The target is a glutathione S-transferase from Actinomycetes.

Target sequence: MTTILHLALPEDWEAARATGTYTASTRGATIAQQGFMHASYDADQALRVHAFAYAGRPDVVITELDVGALAAAGLTVRAEPGDPSDPESERFPHVYGGDVPIALMSVRPGGLEALRAGLVPGPDADPLP

Starting nanobody, numbered sequentially along the chain: QVQLVESGGGLVQAGGTLKLSCAASGSISSFWSMAWYRQAPGKQRELVASIFFTGSTTYADSVKGRFTISKDNAENTLYLRMNSLKPEDTAVYYCKATELVDGTYTNYWGQGTQVTVSS

Computed backbone of the complex, before any changes:
């Protein structure tokens, strides 16, 4: 079973808990605006997204989504280049099919700090954020 | 309103080395991606190398193993080290930076620097 990660701002997560449906994609964009929910394959990728797009928000909620459970709910995960002008650029999982029912999202305990503590950088990897 | 200024081009013998620089007017750590493109006379502009905000890099097949893209966030400068240059590398080389703000991509281009490789 394949699990992907999504970084949620606390205010977006709390709004989703109230309605049952999560509507944000990357910081500053909704799923409706972007056409998909942006996600990450692993902790290293998620931490790099945090450093770039969520600077100043150490309070992000780390959510997990099961690719199989998404598919069963009619939501499709596509591996797509992060830079549309470079088809060889690093790929990210994008969740298509609309806003995401909160029941398909699980909170990983310990937030950003726990995610960071579990990483061991590879010998050629960029420094951790 | 980002300005990109390339330098380091020139005339070089085949087998030679050049290092191109692209100085940005703002912080390059905020760019989604940066890249080098080139355009030879009568040809379309082509991607040579790119570097993504995660630090991952890509290269055109024609330059793999010979060219290296890198950046220095402290100097706000993108580099292209070109080794083992061939006459077919002759082109105008352009620096590109891409911003992603609120789901919108904005591309900035430099004016280009000429690289000429003589046989």
């Amino acid at each position: 079973m394949t699990t992907i990660l999504h970084l949620a701002l606390p205010e977006d997560w709390e709004a989703a808990r109230a309605t049952g449906t999560y509507t944000a994609s990357t910081r500053g964009a909704t799923i409706a605006q972007q056409g998909f929910m942006h996600a990450s394959y692993d902790a290293d990728q998620a931490l790099r997204v945090h450093a770039f797009a969520y600077a100043g928000r150490p309070d992000v909620v780390i959510t997990e989504l099961d690719v199989g459970a998404l598919a069963a709910a009619g939501l499709t995960v596509r591996a797509e280049p992060g830079d549309p002008s470079d088809p060889e650029s690093e790929r990210f999982p994008h969740v298509y099919g609309g806003d995401v029912p909160i029941a398909l999202m699980s909170v990983r305990p310990g937030g950003l700090e726990a995610l960071r503590a579990g990483l061991v950088p590879g010998p050629d990897a960029d420094p951790l954020p | 309103q980002v300005q990109l200024v390339e330098s380091g081009g020139g005339l070089v013998q085949a087998g030679g080395t050049l290092k191109l620089s692209c100085a940005a007017s703002g912080s390059i750590s905020s760019f989604w991606s940066m890249a080098w493109y080139r355009q030879a006379p009568g040809k379309q502009r082509e991607l040579v190398a790119s570097i993504f905000f995660t630090g991952s890099t890509t290269y055109a097949d024609s330059v793999k193993g010979r060219f290296t893209i890198s950046k220095d966030n402290a100097e706000n400068t993108l580099y292209l080290r070109m080794n083992s240059l061939k006459p077919e590398d002759t082109a105008v080389y352009y620096c590109k930076a891409t911003e992603l703000v609120d789901g919108t991509y904005t591309n900035y281009w430099g004016q280009g620097t000429q690289v000429t490789v003589s046989s």

All structures here are computed, so every effect on binding is a prediction rather than a measurement.

The first design makes three swaps in the binder's CDR2: F53I, G55S and S56N. In the starting nanobody, which serves as the reference, Phe53 rests against target Val49, Phe52 and Phe92, Gly55 has no steady partner, and Ser56 hydrogen-bonds to target Glu90. The design ranks far lower, and no reliable binding pose emerges. Taking an aromatic ring out of a hydrophobic patch is a plausible cause, but the three swaps cannot be separated.

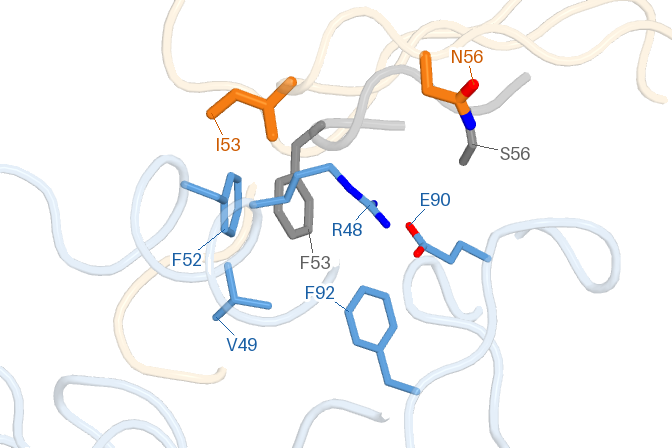
F53I and S56N near target Arg48, Val49, Phe52, Glu90 and Phe92, with old side chains in gray, new ones in orange and target residues in blue. Here and below, any dashes link polar atoms that lie close in one sampled model; only those that persist from model to model count as bonds in the text.

Next comes F31L alone, in CDR1, where the binder's Phe31 only grazes target Phe52. The swap is predicted to be harmful, and the model cannot place the binder with confidence. So light a contact does not explain this; the ring may help shape its own loop.

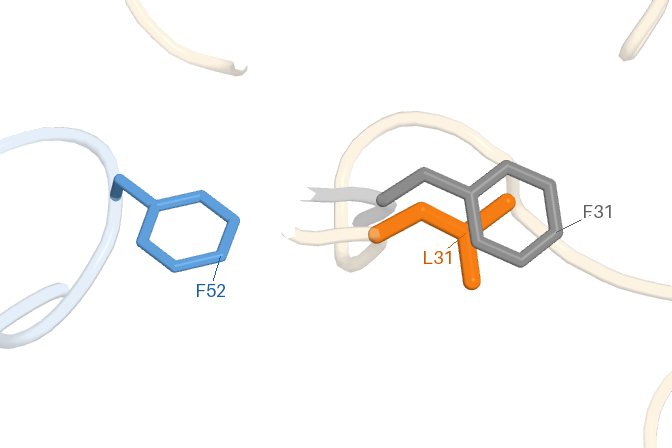
F31L beside target Phe52.

F31I, F52I and T54E are tried together. Besides Phe31, these replace the binder's Phe52, which lies against target Gly82, Asp83, Glu90 and Phe92, and Thr54, which touches and hydrogen-bonds to target Arg48 and Glu90, using its backbone for the bond to Arg48. The combination is expected to hurt badly. There is no trustworthy pose to inspect, though a glutamate placed beside target Glu90 could bring like charges together.

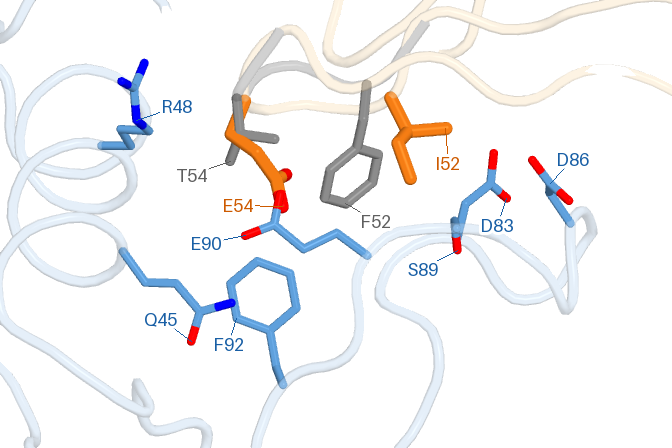
F52I and T54E laid onto the reference pose, near target Arg48, Asp83, Glu90 and Phe92.

The following design combines S30R in CDR1 with L100F and N107P in CDR3. Ser30 brushes target Phe52, while Leu100 and Asn107 make no lasting contact. It ranks higher and becomes the reference, carrying all three swaps forward. Phe100 now packs against target Thr26 and Gln34, Arg30 remains peripheral, Pro107 has no partner, and the binder's Phe53 loses touch with target Phe92. The larger ring at position 100 may reach surface that leucine misses, although a stiffer loop from proline or the added positive charge could also contribute.

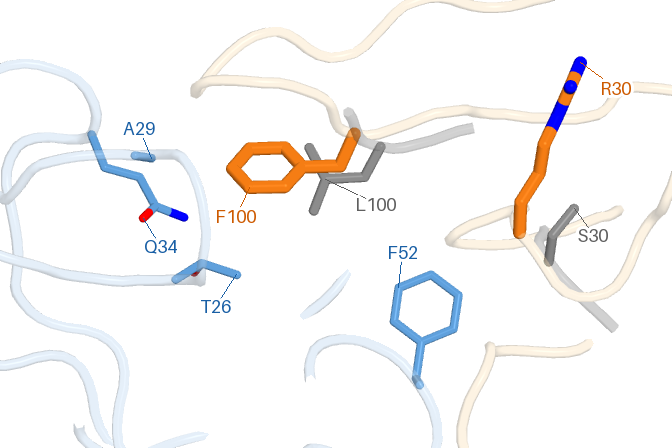
L100F and S30R with target Thr26, Ala29, Gln34 and Phe52.

F53L is then tested by itself, replacing the ring that sits on target Val49 and Phe52. It is predicted to be strongly deleterious, leaving no dependable pose. Leucine is also hydrophobic, so this patch probably needs the size and flat face of an aromatic ring.

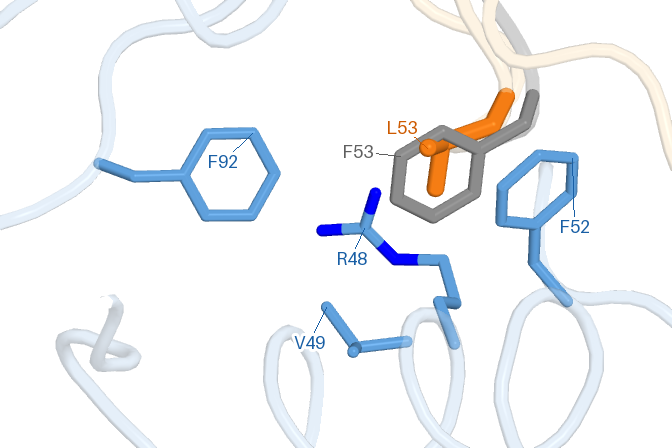
F53L among target Arg48, Val49, Phe52 and Phe92.

Another design joins F52L, T58N and Y105V. The binder's Phe52 covers target Gly82, Asp83, Glu90 and Phe92; Thr58 hydrogen-bonds to target Asp86 and touches Glu88; and Tyr105 leans on target Pro84. The net effect is predicted to be neutral, so the reference stays. Leu52 keeps Gly82 and Phe92, Asn58 preserves the bond to Asp86, and Val105 no longer reaches the target. Elsewhere, binder Ser33 packs against Asp83 and Phe53 regains Phe92, while Ser56 loses its bond to Glu90. Gains and losses may be cancelling.

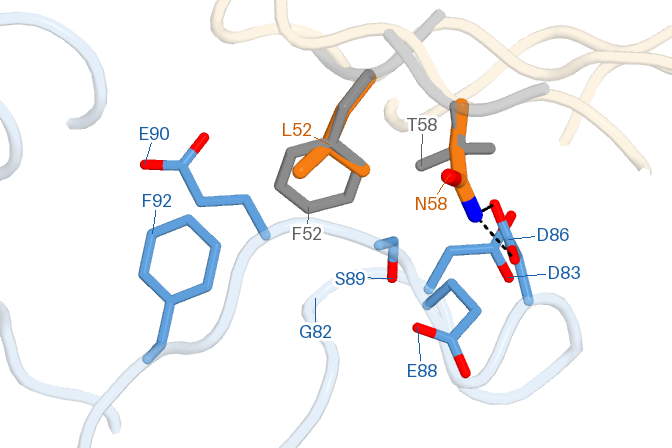
F52L and T58N near target Gly82, Asp83, Asp86, Glu88, Glu90 and Phe92.

F31V, F53L and Y105W change three aromatic residues of the binder: Phe31 at the edge of target Phe52, Phe53 on Val49 and Phe52, and Tyr105 on Pro84. This design ranks much lower, with no settled pose. F53L does comparable damage alone, so little can be inferred about the other two swaps.

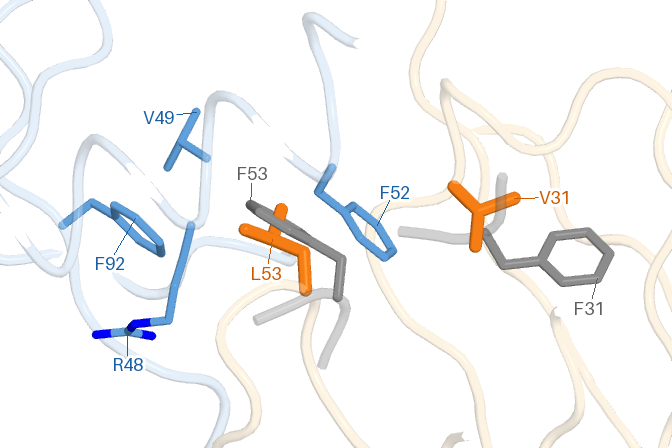
F53L and F31V near target Arg48, Val49, Phe52 and Phe92.

T58S removes a methyl group from the CDR2 threonine that bonds to target Asp86 and touches Glu88. The swap is expected to hurt and is dropped. Ser58 keeps both interactions, and binder Phe53 even regains target Phe92, so the contacts do not account for the decline. Threonine's branch may hold the hydroxyl or the strand more steadily.

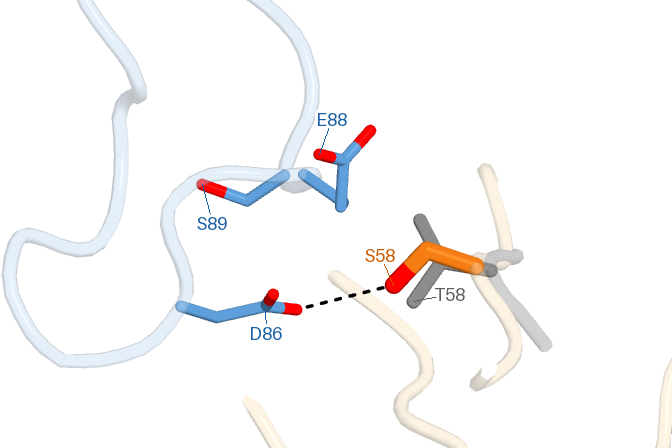
T58S beside target Asp86, Glu88 and Ser89.

The next swaps are S33Y, F53L and Y105K. In the reference, CDR1 Ser33 hydrogen-bonds to target Asp83, Phe53 occupies the Val49 and Phe52 patch, and Tyr105 meets Pro84. Together they are predicted to be very harmful, and the binder's placement becomes uncertain. F53L could again be enough, though a bulky tyrosine may also crowd the space beside Asp83.

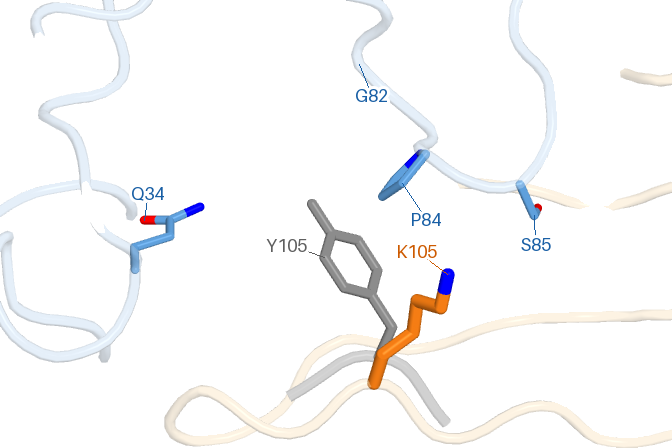
Y105K laid onto the reference pose, near target Gln34, Gly82, Pro84 and Ser85.

D102N alters a CDR3 aspartate that makes only glancing contact with target Gly28, Ala29 and Gln33. It is predicted to be beneficial, and this design takes over as the reference. Asn102 has the same faint contacts, so they offer no explanation. The swap removes a negative charge while keeping the shape, which may suit a binding site rich in aspartate and glutamate.

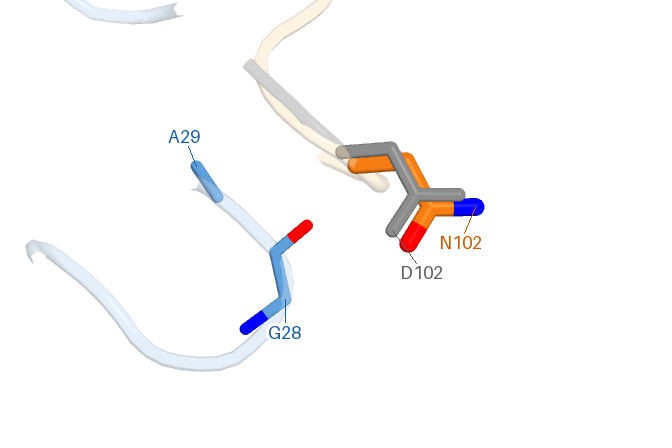
D102N next to target Gly28 and Ala29.

S33R, F53R and S56T follow, replacing the serine bonded to target Asp83, the ring on the hydrophobic patch, and the serine bonded to target Glu90. The design falls far below the reference in rank and yields no convincing pose. Arginine might seem suited to an acidic target, but at position 53 it would put a charge against nonpolar side chains, and at position 33 it may be too long. No single swap is isolated.

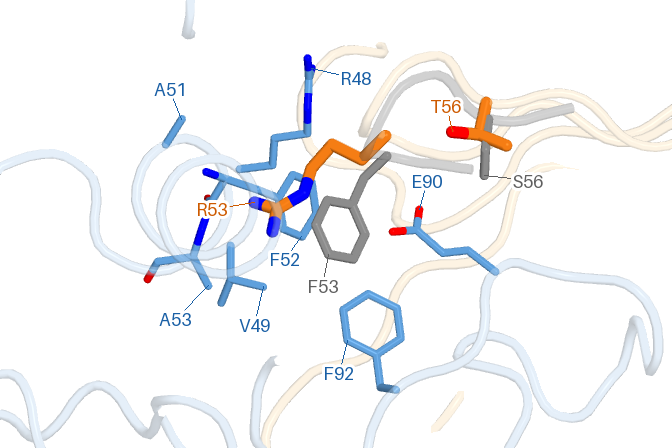
F53R and S56T laid onto the reference pose, near target Arg48, Val49, Phe52, Glu90 and Phe92.

T58S is tried again, now with Asn102 present; Thr58 still bonds to target Asp86 and touches Glu88. The swap is predicted to be deleterious here too. Ser58 retains Glu88 but loses the hydrogen bond, while the binder's Phe52 picks up target Ser89. Both results fit the idea that serine is a looser anchor than threonine.

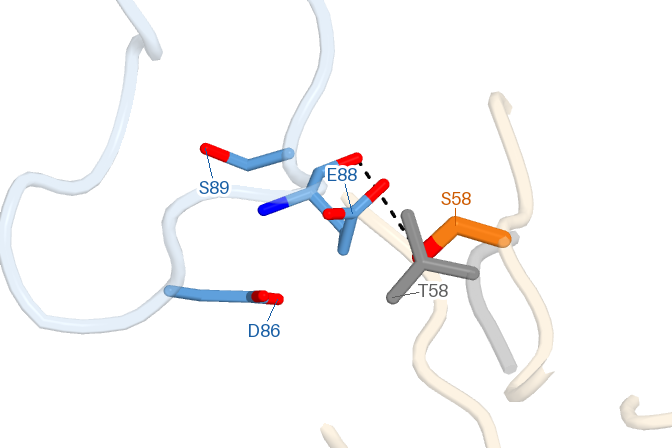
T58S with target Asp86, Glu88 and Ser89.

T58K, F100H and Y105R act on three separate contacts: Thr58 with target Asp86 and Glu88, Phe100 with Thr26 and Gln34, and Tyr105 with Pro84. The set is expected to hurt severely, and no pose can be trusted. Added positive charge evidently does not compensate, perhaps because a short hydrogen-bonding group and two packing rings are replaced at once.

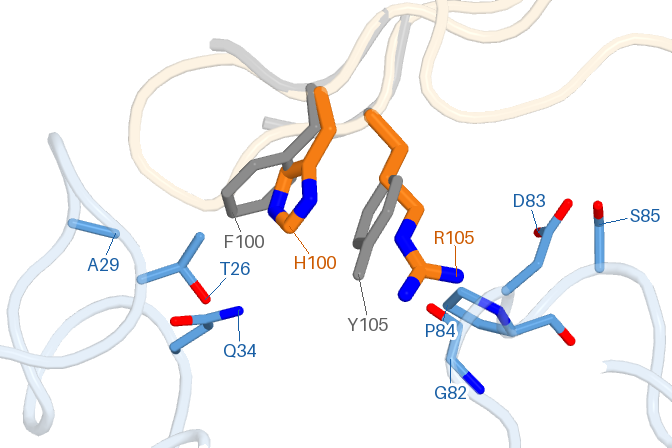
F100H and Y105R laid onto the reference pose, near target Thr26, Ala29, Gln34, Pro84 and Ser85.

F52L now appears alone, replacing the CDR2 ring that spans target Gly82, Asp83, Glu90 and Phe92. The design ranks far higher and is the new reference. Leu52 holds on to Gly82, Asp83 and Phe92 but releases Glu90. Binder Ser33 gains packing against Asp83, while Trp32 stops packing on Gly82 and Ser56 loses its bond to Glu90. The contacts alone do not explain so large a gain, but leucine may fit this tight spot with less strain. Its earlier neutral showing suggests that T58N or Y105V offset the benefit, although that design also lacked Asn102.

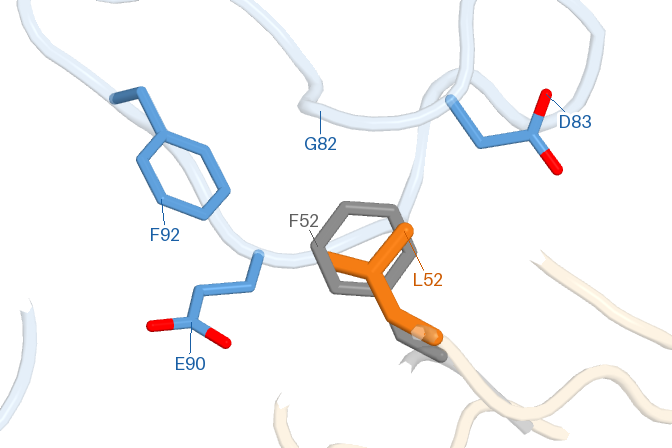
F52L among target Gly82, Asp83, Glu90 and Phe92.

R30I, F31I and F100Y come next. Arg30 and Phe31 both skim target Phe52, and Phe100 now lies against target Thr26, Ala29 and Gln34. The combination is predicted to be harmful and is set aside. Both isoleucines stay peripheral. Tyr100 keeps Thr26 and hydrogen-bonds to the backbone of target Arg27, but gives up Ala29 and Gln34. Binder Asn102 settles on Gly28, and Tyr105 trades Pro84 for a hydrogen bond to Gln34. The new bonds may not repay the lost packing, or the cost may lie in CDR1, where F31L alone also ranks lower.

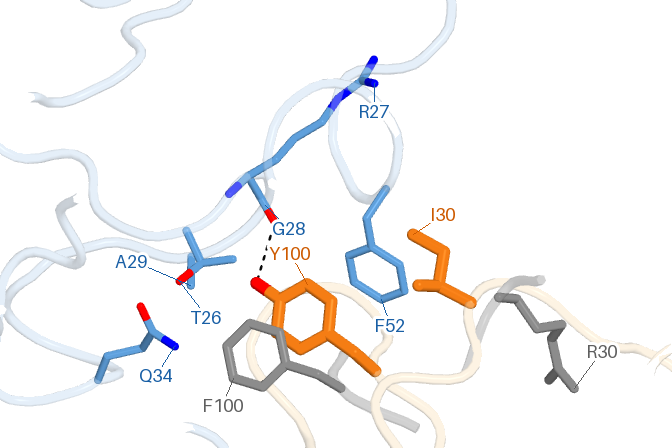
F100Y and R30I near target Thr26, Arg27, Ala29, Gln34 and Phe52.

A further design makes L52F, F53T and N102G. Leu52 contacts target Gly82, Asp83 and Phe92; Phe53 contacts target Val49, Phe52 and Phe92; and Asn102 sits loosely by Gly28, Ala29 and Gln33. It ranks far lower, without a credible pose. It both reverses a favorable swap and removes the ring at position 53, and either could explain much of the drop.

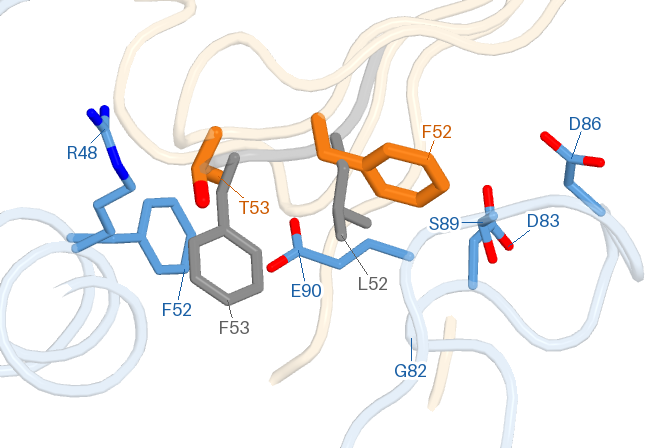
F53T and L52F laid onto the reference pose, near target Arg48, Phe52, Gly82, Asp83 and Glu90.

F31Y, K96R and N102H change Phe31 at the fringe of target Phe52, the CDR3 lysine that hydrogen-bonds to target Ser85, and Asn102 near Gly28, Ala29 and Gln33. They are predicted to be harmless but bring no gain, so the reference stands. Tyr31 keeps the faint contact, Arg96 keeps the bond, and His102 packs against Gly28. Each swap preserves much of the old chemistry, which probably explains the tolerance.

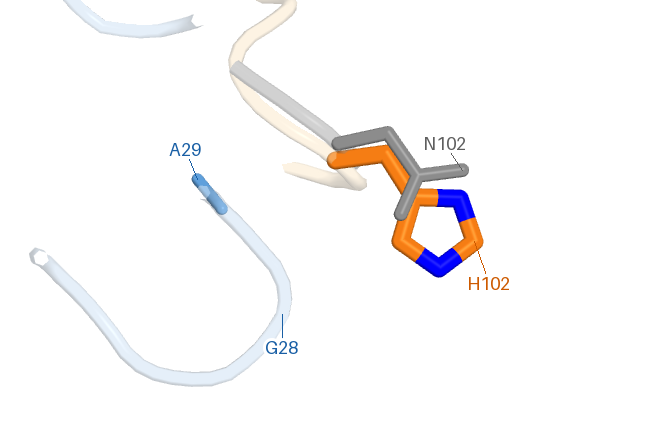
N102H beside target Gly28 and Ala29.

The best design overall carries S30R, F52L, L100F, D102N and N107P. It ranks far higher than the starting nanobody, and its interface is modeled with confidence.

Final sequence: QVQLVESGGGLVQAGGTLKLSCAASGSISRFWSMAWYRQAPGKQRELVASILFTGSTTYADSVKGRFTISKDNAENTLYLRMNSLKPEDTAVYYCKATEFVNGTYTPYWGQGTQVTVSS

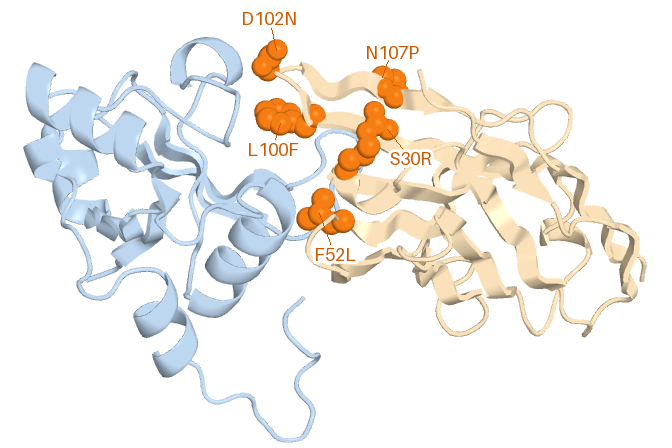
The whole final complex, with the target in pale blue, the binder in pale orange and the side chains that differ from the start as orange spheres.

For this target, the predictions favor a CDR2 with an aromatic Phe53 on the hydrophobic patch of target Val49, Phe52 and Phe92, and a smaller Leu52 against target Gly82, Asp83 and Phe92. Around them, short hydroxyl side chains meet the target's acidic loop: Ser33 bonds to Asp83, Ser50 and Thr58 to Asp86, and Thr54 to Glu90. Binder Trp32 packs on target Thr26 and Phe52 and bonds to the backbone of Gly82, and framework Leu47 rests on Asp86, though neither is varied here.

In CDR3, the favored arrangement has Phe100 on target Thr26, Ala29 and Gln34, Tyr105 on Pro84, lysine or perhaps arginine at 96 bonding to Ser85, and an uncharged residue at 102. Phe100 arrives together with Arg30 and Pro107, so its own share is uncertain.

The predictions argue most strongly against replacing Phe53, since every design that does so loses a reliable pose. They also disfavor serine at 58, an aliphatic residue at 31 and a negative charge at 102. Long charged side chains in place of the hydrogen-bonding serines and threonines or the packing rings fare poorly too, although they are tested only in combinations.